Q: What surface does this nanobody cover on its target, the bacterial glycine cleavage system H protein?

Target: MSNPNLKFARTHEWVLSEGETAKVGISDFAVKELTDLVFMQLPGVGSEMKVGEVFGEVESVKAVSDLYGPVSGTVAAVNSELPGNLQWLSDDPFGKGWIAEIKLADRKELEALMSQDEYVKFCESQAH

Starting nanobody: QVQLVESGGGLVQAGGSLRLSCAASGFTSSLYLLRWYRQAPGKEREWVAAIYSDSDGAYYADSVKGRFTISRDNAKNTVYLQMNSLKPEDTAVYYCNVMDLGVWPSPPKYWGQGTQVTVSA

The predicted pose of the binder on its target:
């Protein structure tokens, strides 16, 4: 049984909602595709997240990937320890690997995101 | 080369309606996020609405919810913004933007040249 509160964007961010708030991170699939992560820039507390707009960045030894808002909301907290503990993105991607917590602007936006099962199928279609 | 062409702007009285179009060409992917932005003179560009190419789910800024509807016609590679109950505050140049989700981790982004919407009192 997949967690109904866990949703995925097509840009590989996950959203774990609880009431009017949600935590946001990057998926284990994305972490594997980027390989050795060396840097992360967190969003500012109090900043606005908008669908498809950059809210942060992660960098591997070979590439920089922007993080795109999966939903809209106001950043209420950030995982300030995460840039010093990037292994959490691999070891506990949906737990300790959280990047930001937001106050959701509109819970209905979650309906356009993929469930975990849909996301697995999406990732399989991107791979051979 | 990817190109985006907005059309459908014009002058309309408050309470009226306009339908904007964004015609896209040159994509190598069928997976994209299309967004509408607007910019009034002297103001920063404002996100308005968004839609994915593979979903009917749509996203709206609070200032336009209930009045604007984004939709798509994939056969024509065109996205529309139906703007109803227009207010003078909606006066702006409207831009479409596309993020090509067929490329990751660095999806390319493209902008149109914009179409003017003017709403008179």
């Amino acid at each position: 049984m997949s967690n109904p509160n866990l949703k995925f964007a097509r840009t590989h961010e996950w959203v774990l909602s609880e009431g009017e708030t949600a935590k946001v991170g990057i998926s284990d699939f994305a972490v594997k595709e980027l390989t050795d992560l060396v840097f992360m820039q967190l969003p500012g507390v109090g900043s606005e997240m908008k669908v498809g707009e950059v809210f942060g960045e992660v960098e591997s030894v070979k590439a920089v990937s922007d993080l795109y808002g999966p939903v809209s909301g106001t950043v209420a907290a950030v995982n300030s320890e995460l840039p010093g503990n990037l292994q959490w993105l691999s070891d506990d991607p949906f737990g300790k690997g959280w990047i930001a917590e937001i106050k959701l602007a509109d819970r209905k936006e979650l309906e356009a995101l993929m469930s975990q099962d849909e996301y697995v199928k999406f990732c399989e279609s991107q791979a051979h | 080369q990817v190109q985006l062409v907005e059309s459908g702007g014009g002058l309309v009285q408050a309470g009226g309606s306009l339908r904007l179009s964004c015609a896209a060409s040159g994509f190598t992917s069928s997976l994209y996020l299309l967004r509408w932005y607007r910019q009034a003179p002297g103001k920063e560009r404002e996100w308005v609405a968004a839609i994915y190419s593979d979903s009917d789910g749509a996203y709206y800024a609070d200032s336009v919810k209930g009045r604007f509807t984004i939709s798509r016609d994939n056969a024509k590679n065109t996205v529309y913004l139906q703007m109803n109950s227009l207010k003078p505050e909606d006066t702006a140049v409207y831009y479409c933007n596309v993020m090509d989700l067929g490329v990751w981790p660095s999806p390319p982004k493209y902008w149109g040249q914009g179409t003017q919407v003017t709403v008179s009192a």

A: Numbering each chain sequentially, it covers the target's R10 to H12, A30 to L34 and V51 to E53, reaching V64, Y68, E109 and F122. All structures and outcomes here are computed, with nothing measured in a lab. Each trial is compared with the best design so far, called the reference.

Q: What comes of the nanobody substitutions S to D at position 30 and K to E at position 109?

A: They are predicted to be harmless but no help, so the reference stays. Position 30 makes no lasting contact either way. E109 gives up the lysine's hydrogen bond and packing with target Y68, which therefore seem dispensable here.

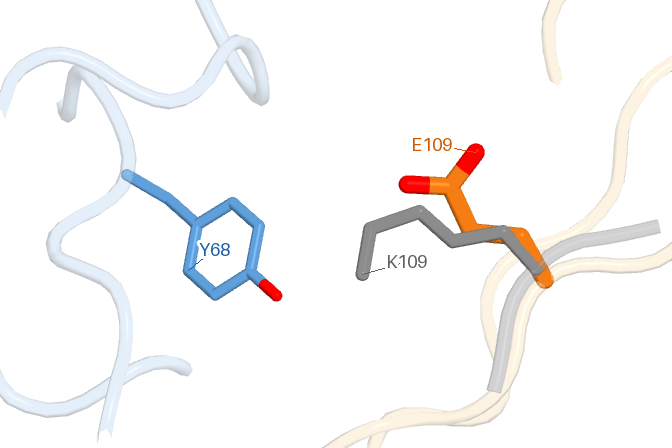
K to E at position 109 near Y68, with the old side chain gray, the new orange and target residues blue. In every panel, a dashed line is a polar contact in that particular model; a bond that most other predictions lack is treated as absent in the text.

Q: And Y to K at position 52 with P to W at position 107?

A: The pair is strongly disfavored by the calculation. Y52 lay against target R10 and P107 against target Y68, but the variant cannot be placed reliably. Lysine might repel the arginine, or tryptophan might not fit.

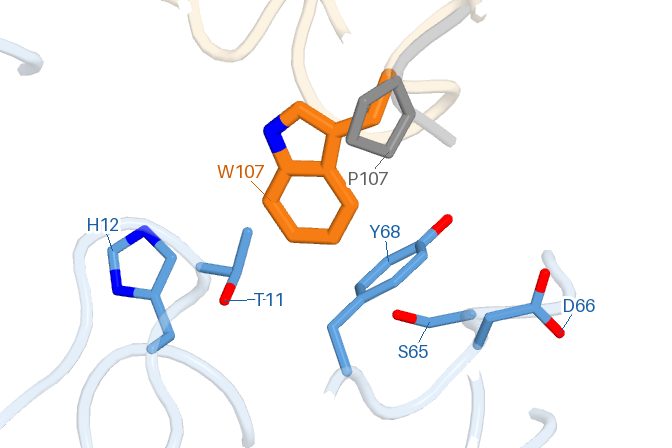
P to W at position 107, overlaid on the earlier pose, near T11 and Y68.

Q: What about P to R at position 105 and P to Q at position 107?

A: That ranks far worse. Q107 still touches target Y68. R105 trades proline's contacts with target L34 and S65 for a hydrogen bond to the target's E33 backbone, and approaches its positive K62. Repulsion or a looser CDR3 could be responsible.

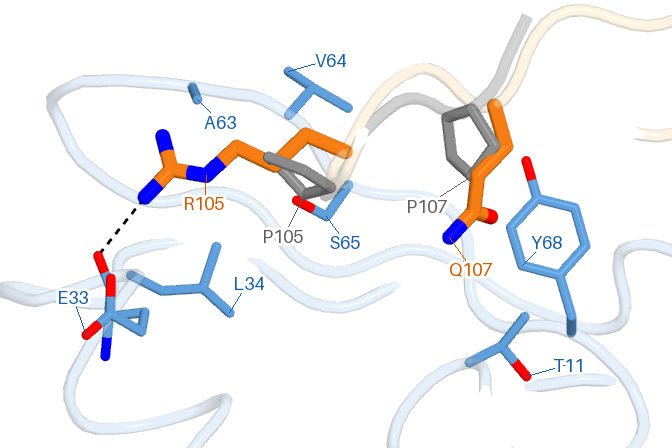
P to R at position 105 and P to Q at position 107, near E33, L34 and Y68.

Q: Y to D at position 59, with L to V at position 101?

A: Predicted affinity is about unchanged, and neither is kept. D59 retains target V51, loses A112 and sits near the like-charged E109. V101 adds target T11 to its R10 contact, and nanobody W47 gains a hydrogen bond to target V51's backbone. Gains may offset losses.

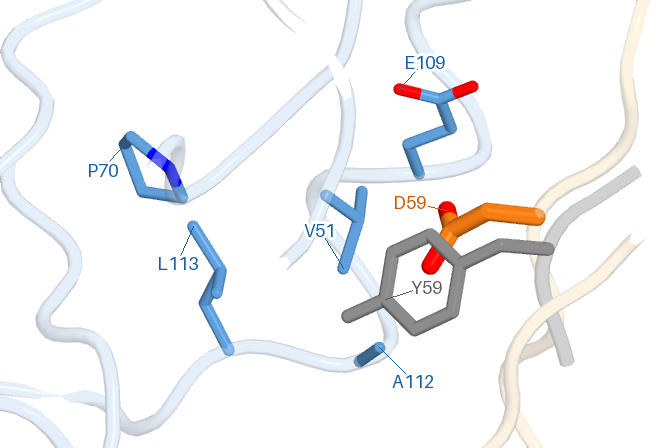
Y to D at position 59, near V51, E109 and A112.

Q: How do L to V at position 31 and P to A at position 105 fare?

A: Binding is much less likely, by the model, which finds no dependable arrangement. L31 rested on target F122, and P105 on target L34 and S65. Smaller side chains may leave those spots poorly covered.

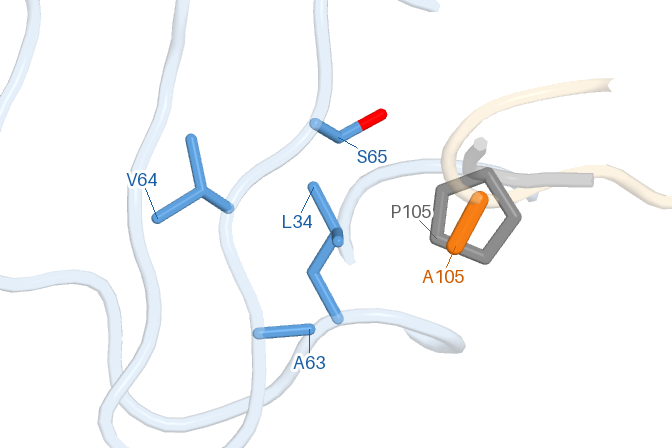
P to A at position 105, near L34 and S65.

Q: A to T at position 58, plus Y to H at position 59?

A: This ranks better and becomes the reference. Position 58 has no stable contact before or after. H59 loses target A112 but keeps V51 and hydrogen-bonds to E109, a natural partner for histidine. Nanobody R35 also gains a salt bridge to target E53, and W47 a hydrogen bond to target V51's backbone.

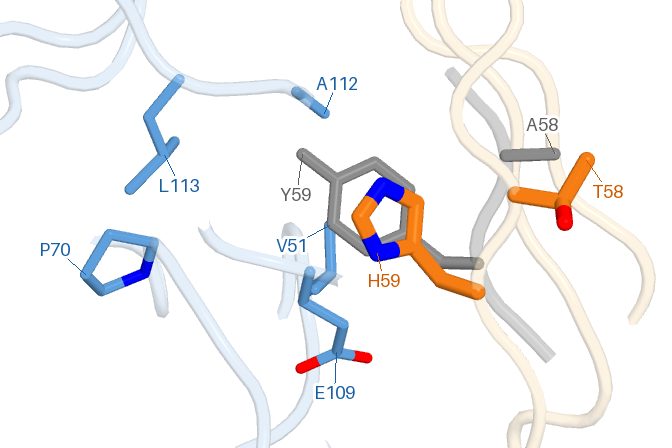
Y to H at position 59 and A to T at position 58, near V51 and E109.

Q: What about L to N at position 31 and M to L at position 99?

A: They are expected to reduce affinity sharply. L99 still meets target Y68, but polar N31 only grazes target R10 and F122, where leucine nestled. The nanobody's R35 salt bridge and K109 hydrogen bond also disappear.

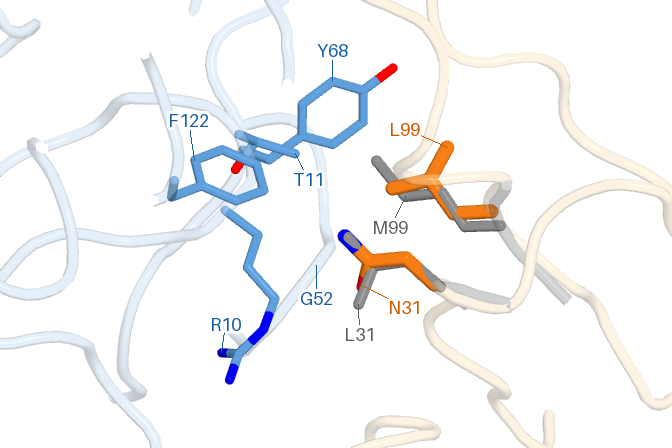
M to L at position 99 and L to N at position 31, near R10, Y68 and F122.

Q: And G to A at position 102 with S to N at position 106?

A: The calculation favors them, and both join the reference. Position 102 just brushes target Q126 either way. N106 hydrogen-bonds to the backbone of target V64, which the reference's serine hardly reached. That bond may help, or alanine may steady the loop.

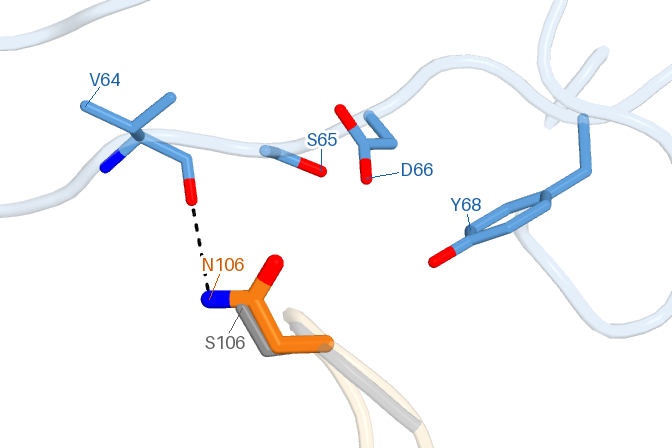
S to N at position 106, near V64 and S65.

Q: L to W at position 31, together with Y to E at position 52?

A: These are predicted to be very harmful, leaving the binding position uncertain. L31 touched target F122, while Y52 spanned target R10, V51 and A112. Tryptophan may be too bulky, and glutamate, despite complementing R10's charge, lacks the ring's broad surface.

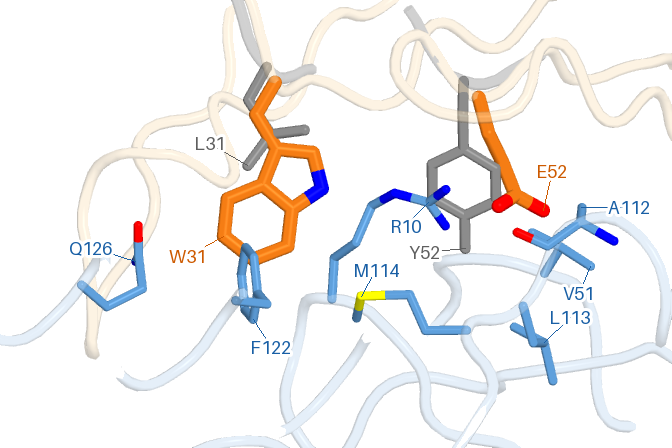
Y to E at position 52 and L to W at position 31, overlaid on the earlier pose, near R10, V51 and F122.

Q: What follows from H to V at position 59 and K to V at position 109?

A: The design ranks worse. V59 still touches target V51 and E109 but cannot form histidine's hydrogen bond, and nanobody V109 loses target Y68. Since losing that Y68 contact was tolerated earlier, position 59 is the likelier cause.

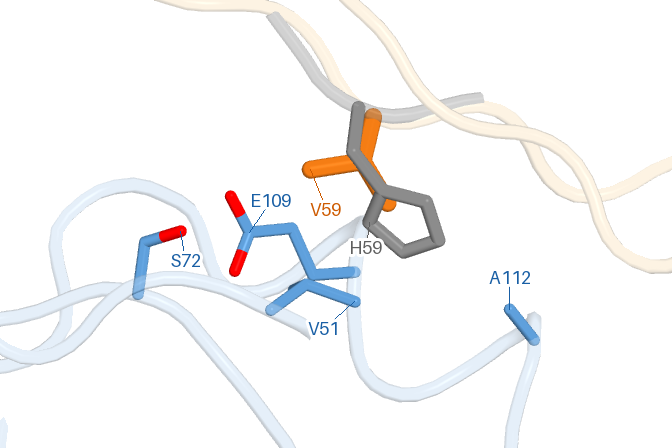
H to V at position 59, near V51 and E109.

Q: R to K at position 35, with D to F at position 54?

A: Together they are heavily disfavored by the calculation. K35 preserves arginine's bonds to target E53 and the G52 backbone. F54 still touches target R10 but forfeits aspartate's salt bridge, and nanobody K65 loses its own with target D106. The missing charge at 54 is the main suspect.

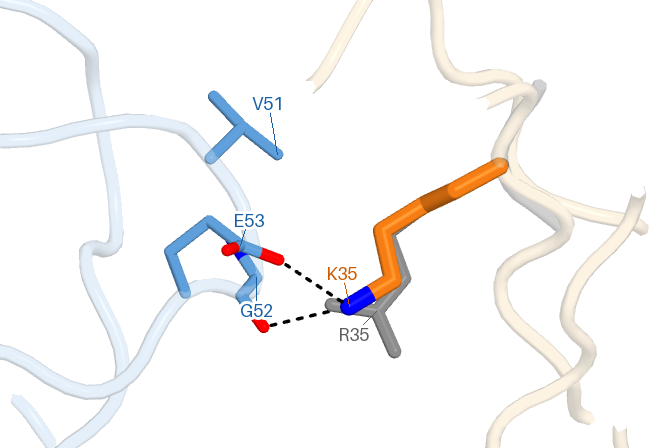
R to K at position 35, near G52 and E53.

Q: And R to K at position 35 with P to I at position 107?

A: This pairing is expected to enhance affinity and becomes the reference. K35 keeps both bonds and settles against target G52. I107 touches target T11 as well as Y68, plausibly filling more space than proline, although nanobody N106's hydrogen bond goes. Lysine is evidently acceptable, pointing again to F54 in the previous trial.

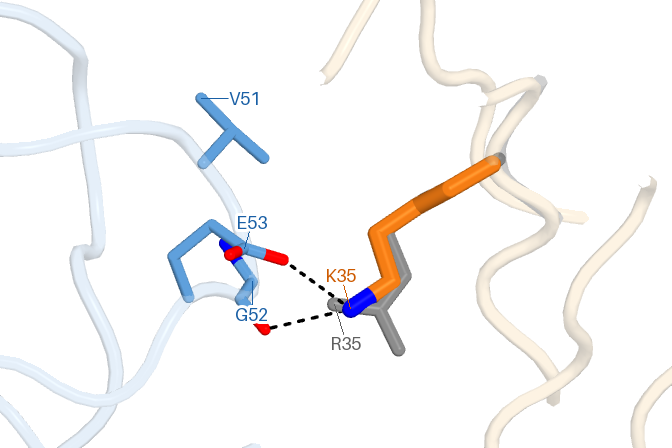
R to K at position 35, near V51, G52 and E53.

Q: How about S to P at position 55 and P to A at position 105?

A: They rank much worse, and the nanobody docks differently. Position 55 loses target A112, and position 105 loses target L34. Moving rigid prolines into or out of loops may reshape them.

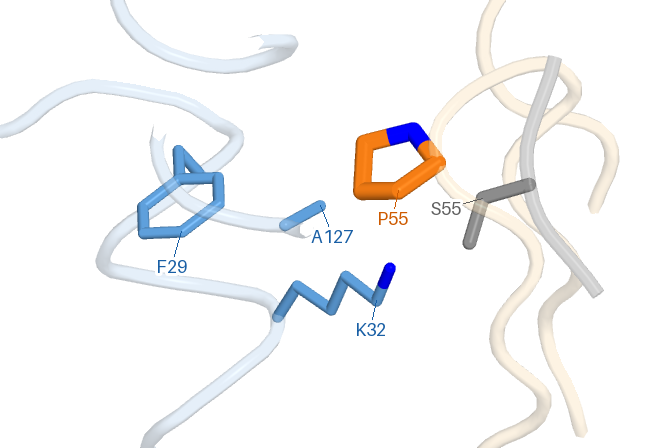
S to P at position 55, with the old binder overlaid on the new pose, near F29 and K32.

Q: L to I at position 33, and S to I at position 55?

A: That is predicted to be harmful. I55 adds target R10 to its A112 contact, but I33 only skims target V51, which leucine pressed against. Isoleucine's branching nearer the backbone may fit less well.

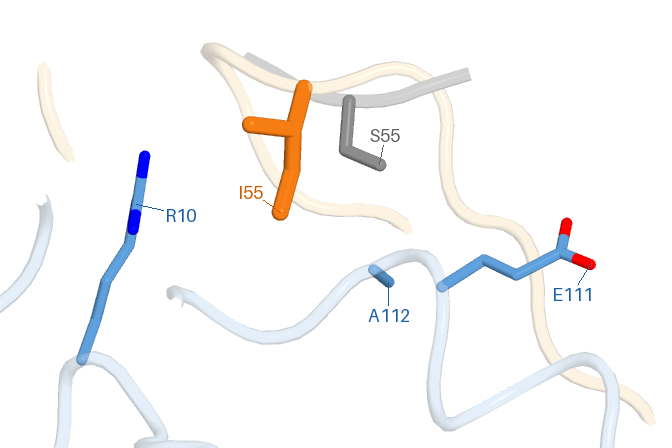
S to I at position 55, near R10 and A112.

Q: And L to Y at position 33 with I to H at position 107?

A: By the model, this variant is far less likely to bind, with no trustworthy placement. L33 met target V51, and I107 met target T11 and Y68. Rings may suit these sites poorly, though no new contacts are available to judge.

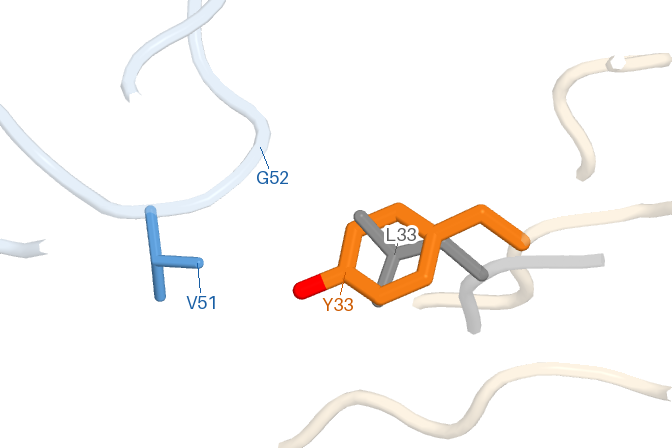
L to Y at position 33, near V51 and G52.

Q: Which design is best overall?

A: The current reference, which ranks far better than the start and has a confidently predicted interface. It carries K35, T58, H59, A102, N106 and I107.

Final nanobody: QVQLVESGGGLVQAGGSLRLSCAASGFTSSLYLLKWYRQAPGKEREWVAAIYSDSDGTHYADSVKGRFTISRDNAKNTVYLQMNSLKPEDTAVYYCNVMDLAVWPNIPKYWGQGTQVTVSA

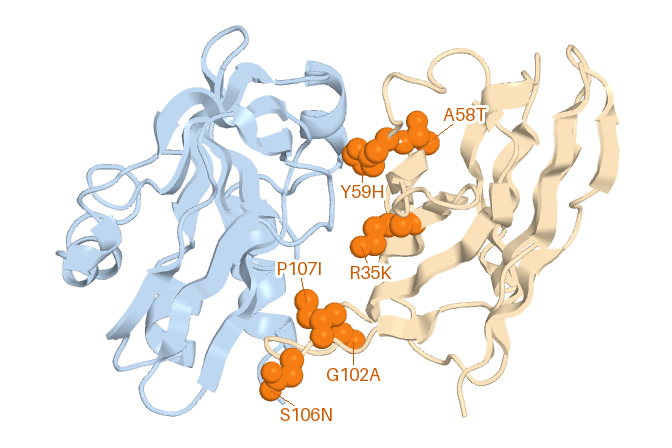
The final complex, target pale blue and binder pale orange, with side chains that differ from the start as orange spheres.

Q: What does this target want from a binder?

A: The predictions favor complementary polar groups: nanobody K35 or R35 at target E53, D54 at R10, and H59 at E109. They favor nonpolar cover from nanobody L31 on target F122, L33 on V51, P105 on L34, and I107 on T11 and Y68, with Y52's ring spanning R10, V51 and A112. Nanobody W104 contacts target T11, H12, A30, E33 and L34, but is never varied.

They disfavor variants that replace L31, L33 or P105, put charge at 52, remove it at 54, or add a bulky ring at 107. Because all substitutions come in pairs, these individual roles remain inferences.